# Recognizing the strands and loops of a DUF1934 protein

A tyrosine on one strand of the target, a DUF1934 domain-containing protein, offered a binder both an aromatic ring and a hydroxyl group. The site also included charged side chains and several loops, and a 94-residue minibinder met it mainly with β-strands.

Target sequence: MAKIKIISLDDTDNIIIQIGDKKLEAMISVALYNLKEGEEYDAELTFYMFGDFKLQLAANERYDITHIENYSYAITGKMIDSETIDVGFSISSEWLADYSYLVGQYVTCKLDRLEVNFL

Starting binder: GFIRKLMKVFPGGILYEVDAILHELGENKYAVLIYVYDKGKYVAYIKAIVNGNKALYRVLEAKPDLFNLSTDEVRELVKKVLKEFDIDAEVEKQ

In silico complex, binder last:
């Protein structure tokens, strides 16, 4: 869960969110309620992979999220449990399940599509 | 919680692979996220919202050269995906 502000959203489930000083473009997966631009919500950030997923030990112990293109990002952060990477806020996914041996370590990966749930 | 299934579907006689993710939203209410692939290439994304015995879908992304099914064929695709989750619903385009 992360506290986010909706900067813009459209009728194709494209959303731009603000988390702290960062703006991220993502796809809405699930929303249980109506959303309004300019309002703040607790949201779950997750991701989807079109291709193979690989998670690696990070060269540096840092938090980073860098936009690649569209909904794709490169992230670095601490794997805090078998489903969650902390990059200054939590990003959760079942793609992390096979990497539980990396919990407690700093990791890096490429996400194909950043997604947001409003539950 | 969600349930993820990989499946093959043949709407209009064309083979697609589907990665489908079902989220429960409440009693007899689901969101089904449908990622469509043709020969390993991502070609479309469809979201279906199920309420009881009715389902409404939207095609949120489609690569027009690779995914050009008719409305009836997309409805067939969505219905087959829902059946894999044991959901028997009347499917309509939103």
């Amino acid at each position: 869960m992360a506290k986010i502000k909706i900067i813009s959203l459209d009728d194709t489930d494209n959303i731009i969110i603000q988390i702290g000083d960062k703006k991220l473009e993502a796809m809405i997966s699930v929303a249980l309620y109506n959303l309004k631009e300019g309002e703040e919500y607790d949201a779950e950030l997750t991701f989807y992979m079109f291709g193979d997923f690989k998670l690696q030990l990070a060269a540096n112990e840092r938090y980073d999220i860098t936009h690649i293109e569209n909904y794709s990002y490169a992230i670095t952060g601490k794997m805090i449990d078998s489903e969650t990477i902390d990059v200054g806020f939590s990003i959760s996914s079942e793609w992390l399940a096979d990497y539980s041996y990396l919990v407690g370590q700093y990791v890096t990966c490429k996400l194909d599509r950043l997604e947001v749930n409003f539950l | 919680g969600f349930i993820r299934k990989l499946m093959k579907v043949f709407p209009g006689g064309i083979l697609y692979e589907v990665d489908a993710i079902l989220h429960e939203l409440g009693e007899n209410k689901y969101a089904v996220l449908i990622y469509v692939y043709d020969k390993g290439k991502y070609v479309a994304y469809i979201k279906a919202i199920v309420n009881g015995n009715k389902a409404l879908y939207r095609v949120l992304e489609a690569k027009p050269d690779l995914f050009n099914l008719s409305t009836d064929e997309v409805r067939e695709l969505v219905k087959k995906v829902l059946k894999e989750f044991d959901i028997d619903a009347e499917v309509e385009k939103q």

All structures here were computed, and every statement about binding is a prediction from a modelled interface, not a measurement. Each trial altered the baseline, the best design up to that point, and was compared with it.

## Target Tyr48 and the charged side chains

The first trial combined D19P, Y37N and E61H. Binder Asp19 (strand 2) and Tyr37 (strand 3) had hydrogen-bonded to target Tyr48, while binder Glu61 (strand 5) formed a salt bridge with target Arg113. The variant ranked far lower and could not be placed reliably on the target. Lost polar contacts or a proline within a strand may have contributed.

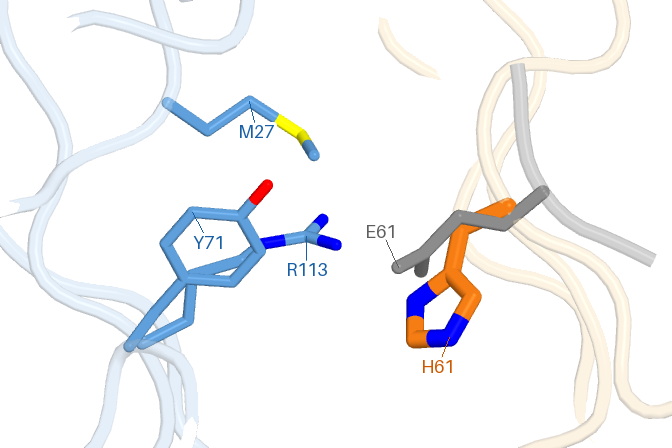
E61H beside target Met27, Tyr71 and Arg113, with the old side chain gray, the new one orange and target residues blue. Each close-up shows one of several predicted models, with close polar atoms joined by dashes; the text follows the consensus of the predictions, so the two can differ.

Next came Y35M, Y45L, R58M and E61D. In that order, the old residues had touched the target at Tyr48, Phe50 and Glu115; at Met27; at Asp11 and Asp13; and at Arg113. The set was predicted to impair binding severely. With no dependable pose, the cause remained unresolved.

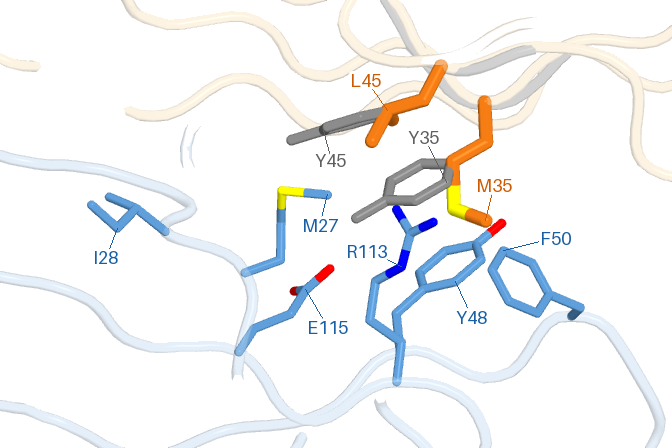
Y35M and Y45L, laid onto the baseline pose, with target Met27, Tyr48, Phe50 and Glu115.

D19T alone replaced the aspartate that lay against target Tyr48 and hydrogen-bonded to it. The design ranked far lower. Threonine scarcely reached the tyrosine, suggesting that its neutral, branched side chain could not stand in for a well-placed carboxylate.

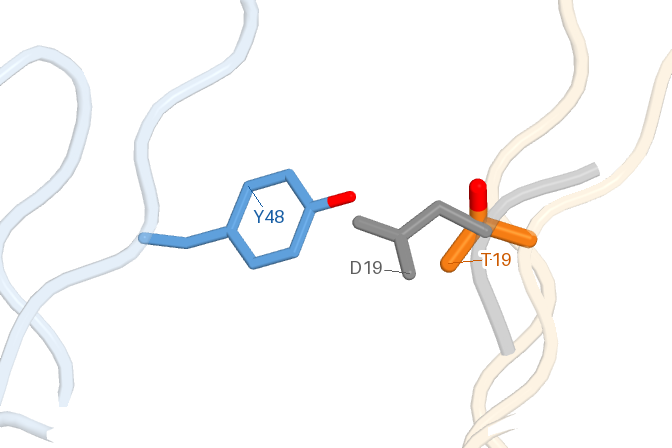
D19T beside target Tyr48.

Y37M, Y45W and K47H changed the partners of target Tyr48 and Met27, along with a strand 4 lysine that bonded to target Asp13 and the backbone of Ile28 and Ser29. Predicted binding was greatly impaired, and no reliable complex emerged. Histidine, shorter than lysine and mostly neutral, was one plausible cause.

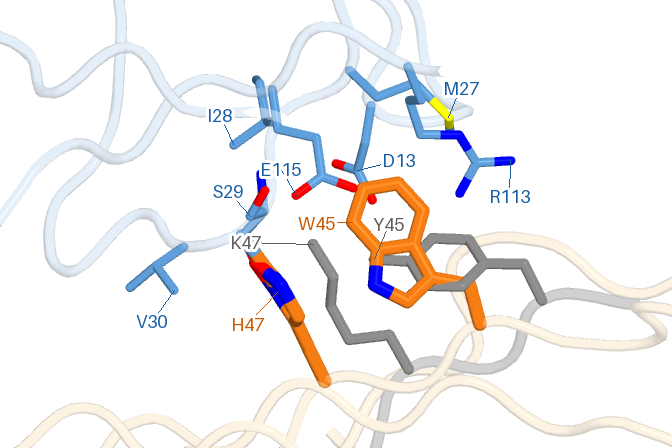
Y45W and K47H with target Asp13, Met27, Ile28 and Ser29.

## Target Val30 and Phe50

H23M replaced a strand 2 histidine resting on target Val30. The variant ranked lower. Methionine still touched that valine, so the contacts did not explain the loss, although a flexible chain may suit this spot less well than a flat ring.

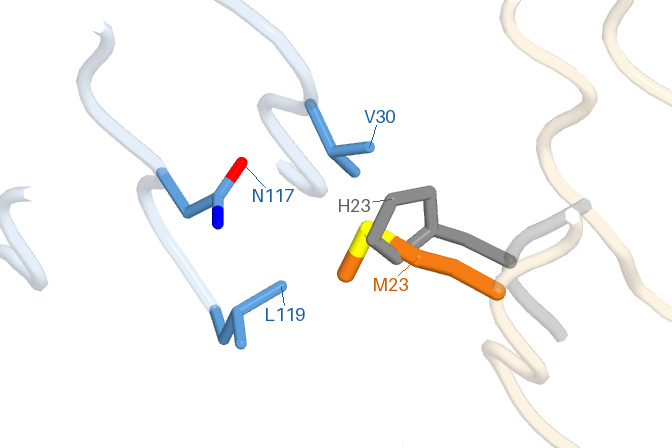
H23M with target Val30, Asn117 and Leu119.

The following trial joined Y35F, Y42E, L60F and E61L. Both tyrosines had contacted target Phe50 and hydrogen-bonded to target Glu115 and Arg113, respectively. The leucine had covered target Thr12 and Asp13, and the glutamate had paired with target Arg113. The design ranked far lower and lacked a trustworthy pose, perhaps because several polar contacts were disturbed together.

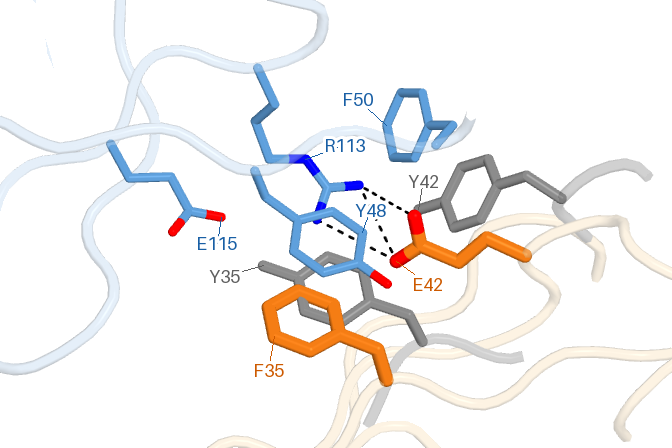
Y35F and Y42E with target Tyr48, Phe50, Arg113 and Glu115.

Y35V, Y42V and Y45V shortened the tyrosines facing target Tyr48, Phe50 and Met27, while L60N altered the contact with target Thr12 and Asp13. Together they were predicted to impair binding. Binder Val35 and Val42 still touched target Tyr48 and Phe50, respectively, but the other new residues only grazed the surface. The binder shifted, and fresh contacts with target Glu44, Thr46 and Trp95 apparently did not repay those lost.

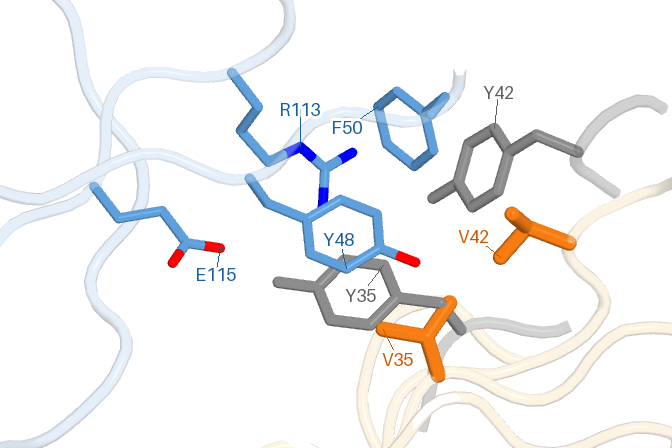
Y35V and Y42V with target Tyr48, Phe50, Arg113 and Glu115.

## Target Ser29 and Asp13

L33N replaced a strand 3 leucine that only brushed target Ser29. This substitution was predicted to improve binding and entered the baseline. Asparagine hydrogen-bonded to both the backbone and the side chain of the serine, so its amide probably satisfied polar groups that leucine could not.

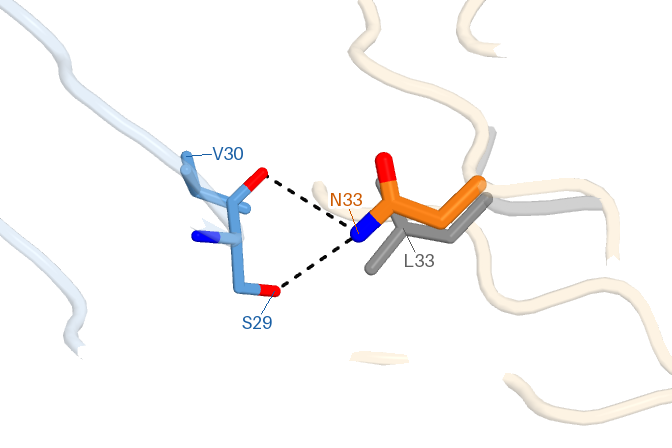
L33N with target Ser29 and Val30.

L25A, Y35F and K47R were then tried together. The leucine had touched target Leu32, the tyrosine had bonded to target Glu115, and the lysine had linked target Asp13, Ile28 and Ser29. The result ranked far lower. Alanine and phenylalanine preserved the packing partners and arginine kept the salt bridge, but the hydrogen bonds to target Glu115 and the target backbone disappeared. Conserving ring and charge was seemingly insufficient.

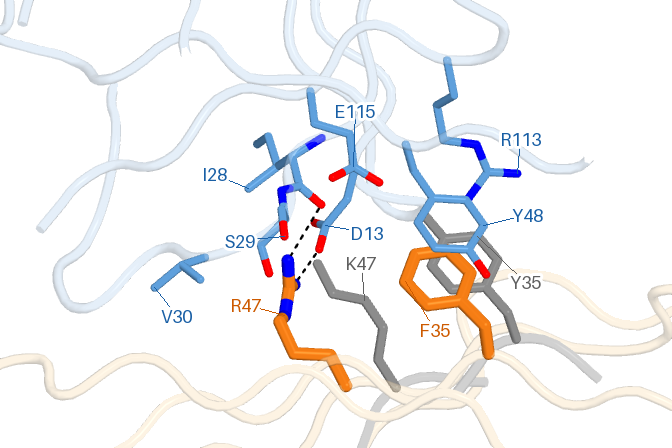
K47R and Y35F with target Asp13, Ile28, Ser29, Tyr48 and Glu115.

D19I and Y37D changed the hydrogen-bond partners of target Tyr48, and R58F replaced a strand 5 arginine bonded to target Asp13 and the Asp11 backbone. The combination was predicted to impair binding sharply. Its pose was uncertain, but neither isoleucine nor phenylalanine could have supplied the former polar bonds.

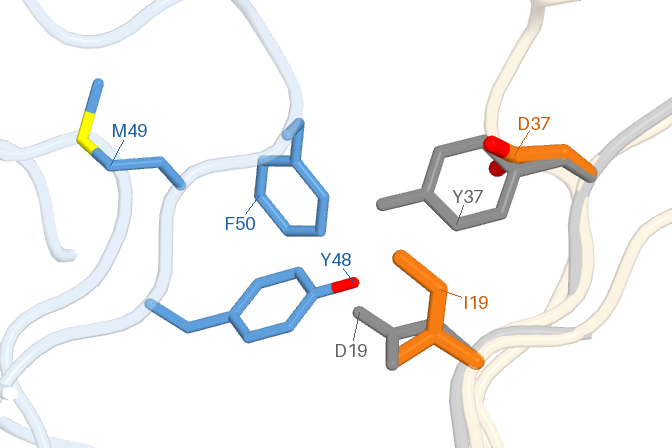
Y37D and D19I, laid onto the baseline pose, with target Tyr48, Met49 and Phe50.

N33R, L60E and E61S altered the contacts with target Ser29, with Thr12 and Asp13, and with Arg113, respectively. The variant ranked far below the baseline. In a shifted pose, binder Arg33 paired with target Glu115, binder Ser61 made no lasting contact, and binder Glu60 lay close to target Asp13. Repulsion between those carboxylates probably compounded the lost bonds.

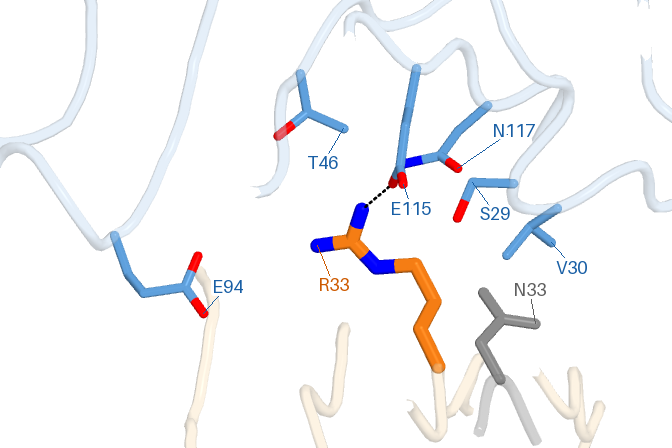
N33R with target Ser29, Val30 and Glu115.

## The binder's strands across target Tyr48

I21F changed a strand 2 isoleucine that had hardly reached target Tyr48. It came with K41E on strand 4 and I87L in a loop, neither position being in steady contact. The design ranked higher, and all three substitutions were carried forward. Binder Phe21 now lay against the tyrosine, while the others still made no steady contact. Aromatic packing was the likeliest explanation, though it was not tested alone.

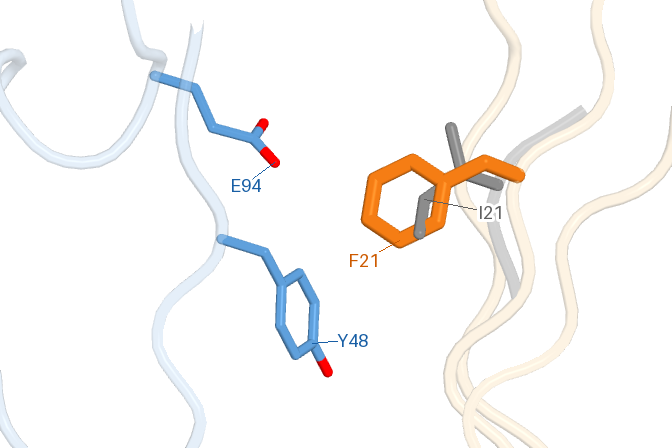
I21F with target Tyr48 and Glu94.

H23P, Y37V, K47N and R58Q replaced the residues facing target Val30 and Tyr48, as well as the positive partners of target Asp13. They were predicted to impair binding heavily, and no credible pose was found. Loss of charge pairing and distortion of strand 2 by proline were both possible reasons.

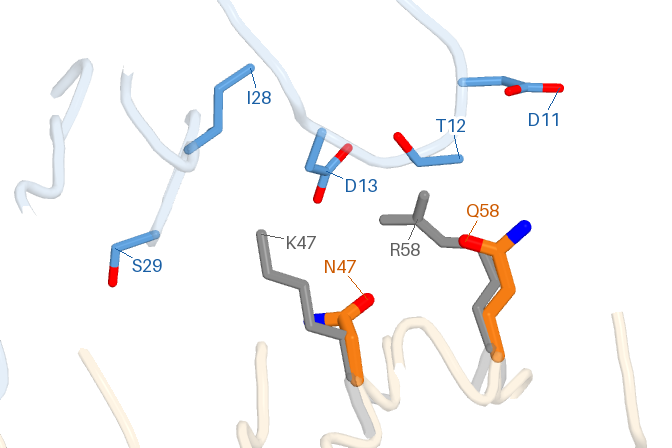
K47N and R58Q, laid onto the baseline pose, with target Asp11, Asp13, Ile28 and Ser29.

Another trial combined D19I, Y35K and Y37V, all at positions touching target Tyr48, with H23K opposite target Val30. It ranked far lower and gave no reliable placement. Stripping the tyrosine of its partners while setting charges against nonpolar surfaces was probably costly.

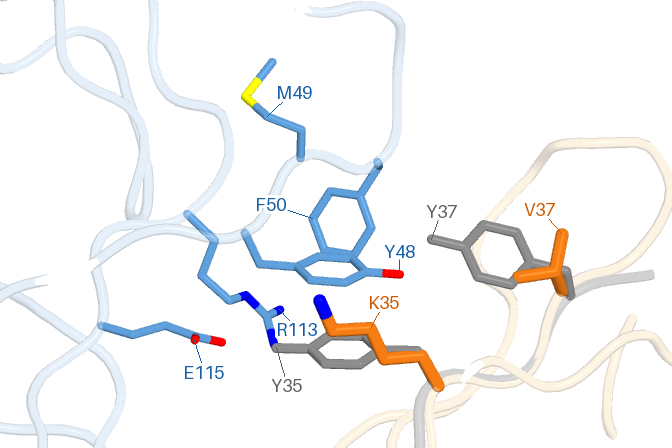
Y35K and Y37V, laid onto the baseline pose, with target Tyr48, Phe50, Arg113 and Glu115.

E24H, at a strand 2 position without steady contact, accompanied Y37W, Y42I and L60E, where the old residues had met target Tyr48, Phe50 and the Thr12–Asp13 segment. Predicted binding was strongly impaired, and the geometry remained unsettled. A bulky indole in place of a phenol, or an acid near target Asp13, might have been responsible.

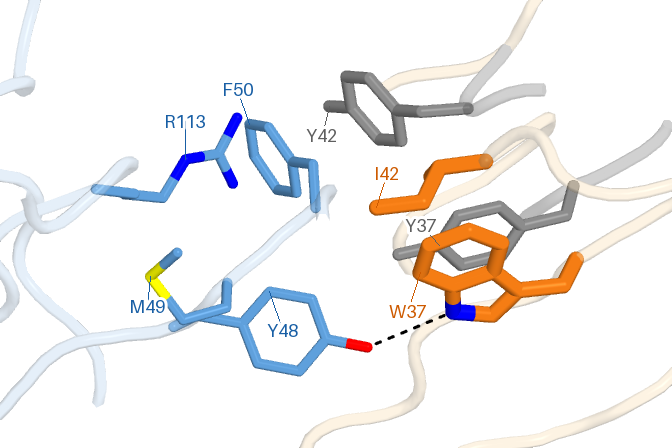
Y37W and Y42I with target Tyr48, Met49, Phe50 and Arg113.

## Target Glu94 and the loops of the site

F2H changed a binder loop residue resting on Glu94 in a target helix. Alongside it, F21V, Y42Q and L60P replaced side chains lying on target Tyr48, Phe50 and Thr12–Asp13. The design ranked far lower. Histidine hydrogen-bonded to target Glu94 and glutamine still met target Phe50, but valine lost target Tyr48 and proline retained only target Thr12. Reduced packing, and perhaps strain in strand 5, appeared to outweigh the gains.

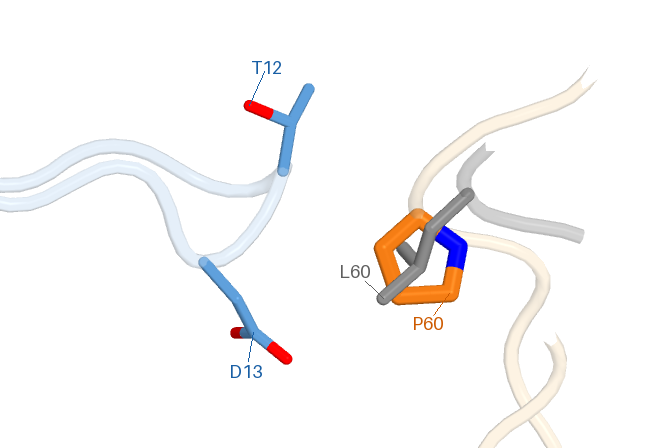
L60P with target Thr12 and Asp13.

F2V and H23F replaced residues touching target Glu94 and Val30, while N51D (strand 4) and D88N (a loop) changed positions without steady contact. The set was predicted to improve binding and became the baseline. Binder Phe23 spanned target Val30 and Leu119, binder Val2 lost its contact, and binder Arg4 settled against target Trp95. A rigid, nonpolar ring at position 23 could explain both this gain and the poorer result with methionine, but its effect was not isolated.

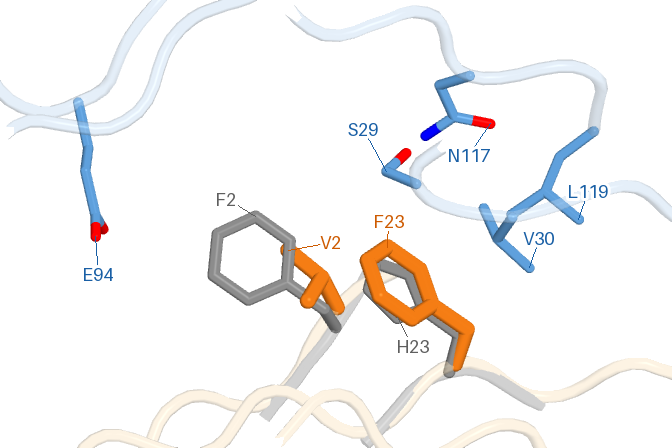
H23F and F2V with target Val30, Glu94 and Leu119.

## The assembled interface

The best design carried F2V, I21F, H23F, L33N, K41E, N51D, I87L and D88N, and it ranked far higher than the start.

Final binder: GVIRKLMKVFPGGILYEVDAFLFELGENKYAVNIYVYDKGEYVAYIKAIVDGNKALYRVLEAKPDLFNLSTDEVRELVKKVLKEFDLNAEVEKQ

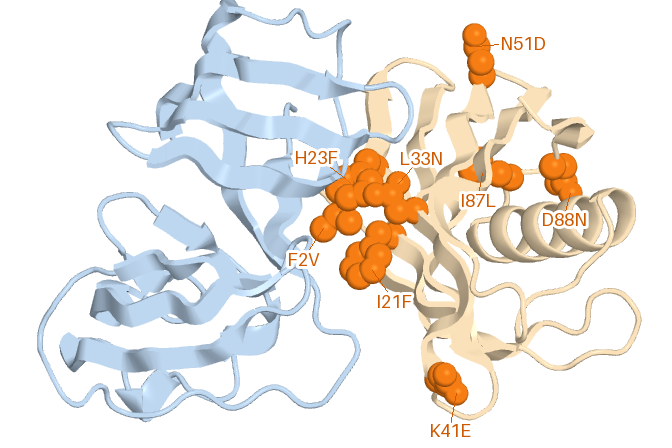
The final complex, with the target pale blue, the binder pale orange and side chains that differ from the start as orange spheres.

The predictions favored surrounding target Tyr48 with hydrogen bonds from binder Asp19 and Tyr37 and with rings at binder positions 21 and 35. Binder Tyr35 also bonded to target Glu115. Charges were matched by binder Lys47 and Arg58 at target Asp13, and by binder Glu61 at target Arg113. The backbone around target Ser29 suited that same lysine and a small amide at binder position 33. Binder Phe23, Tyr42, Tyr45 and Leu60 supplied packing against target Val30 and Leu119, Phe50, Met27 and Thr12, respectively.

The clearest evidence came from single substitutions, which favored aspartate over threonine at 19, histidine over methionine at 23, and asparagine over leucine at 33. The combined substitutions argued more tentatively against prolines in the contacting strands, smaller replacements for the aromatic residues on those strands, an acid beside target Asp13, and conservative-looking exchanges that gave up hydrogen bonds.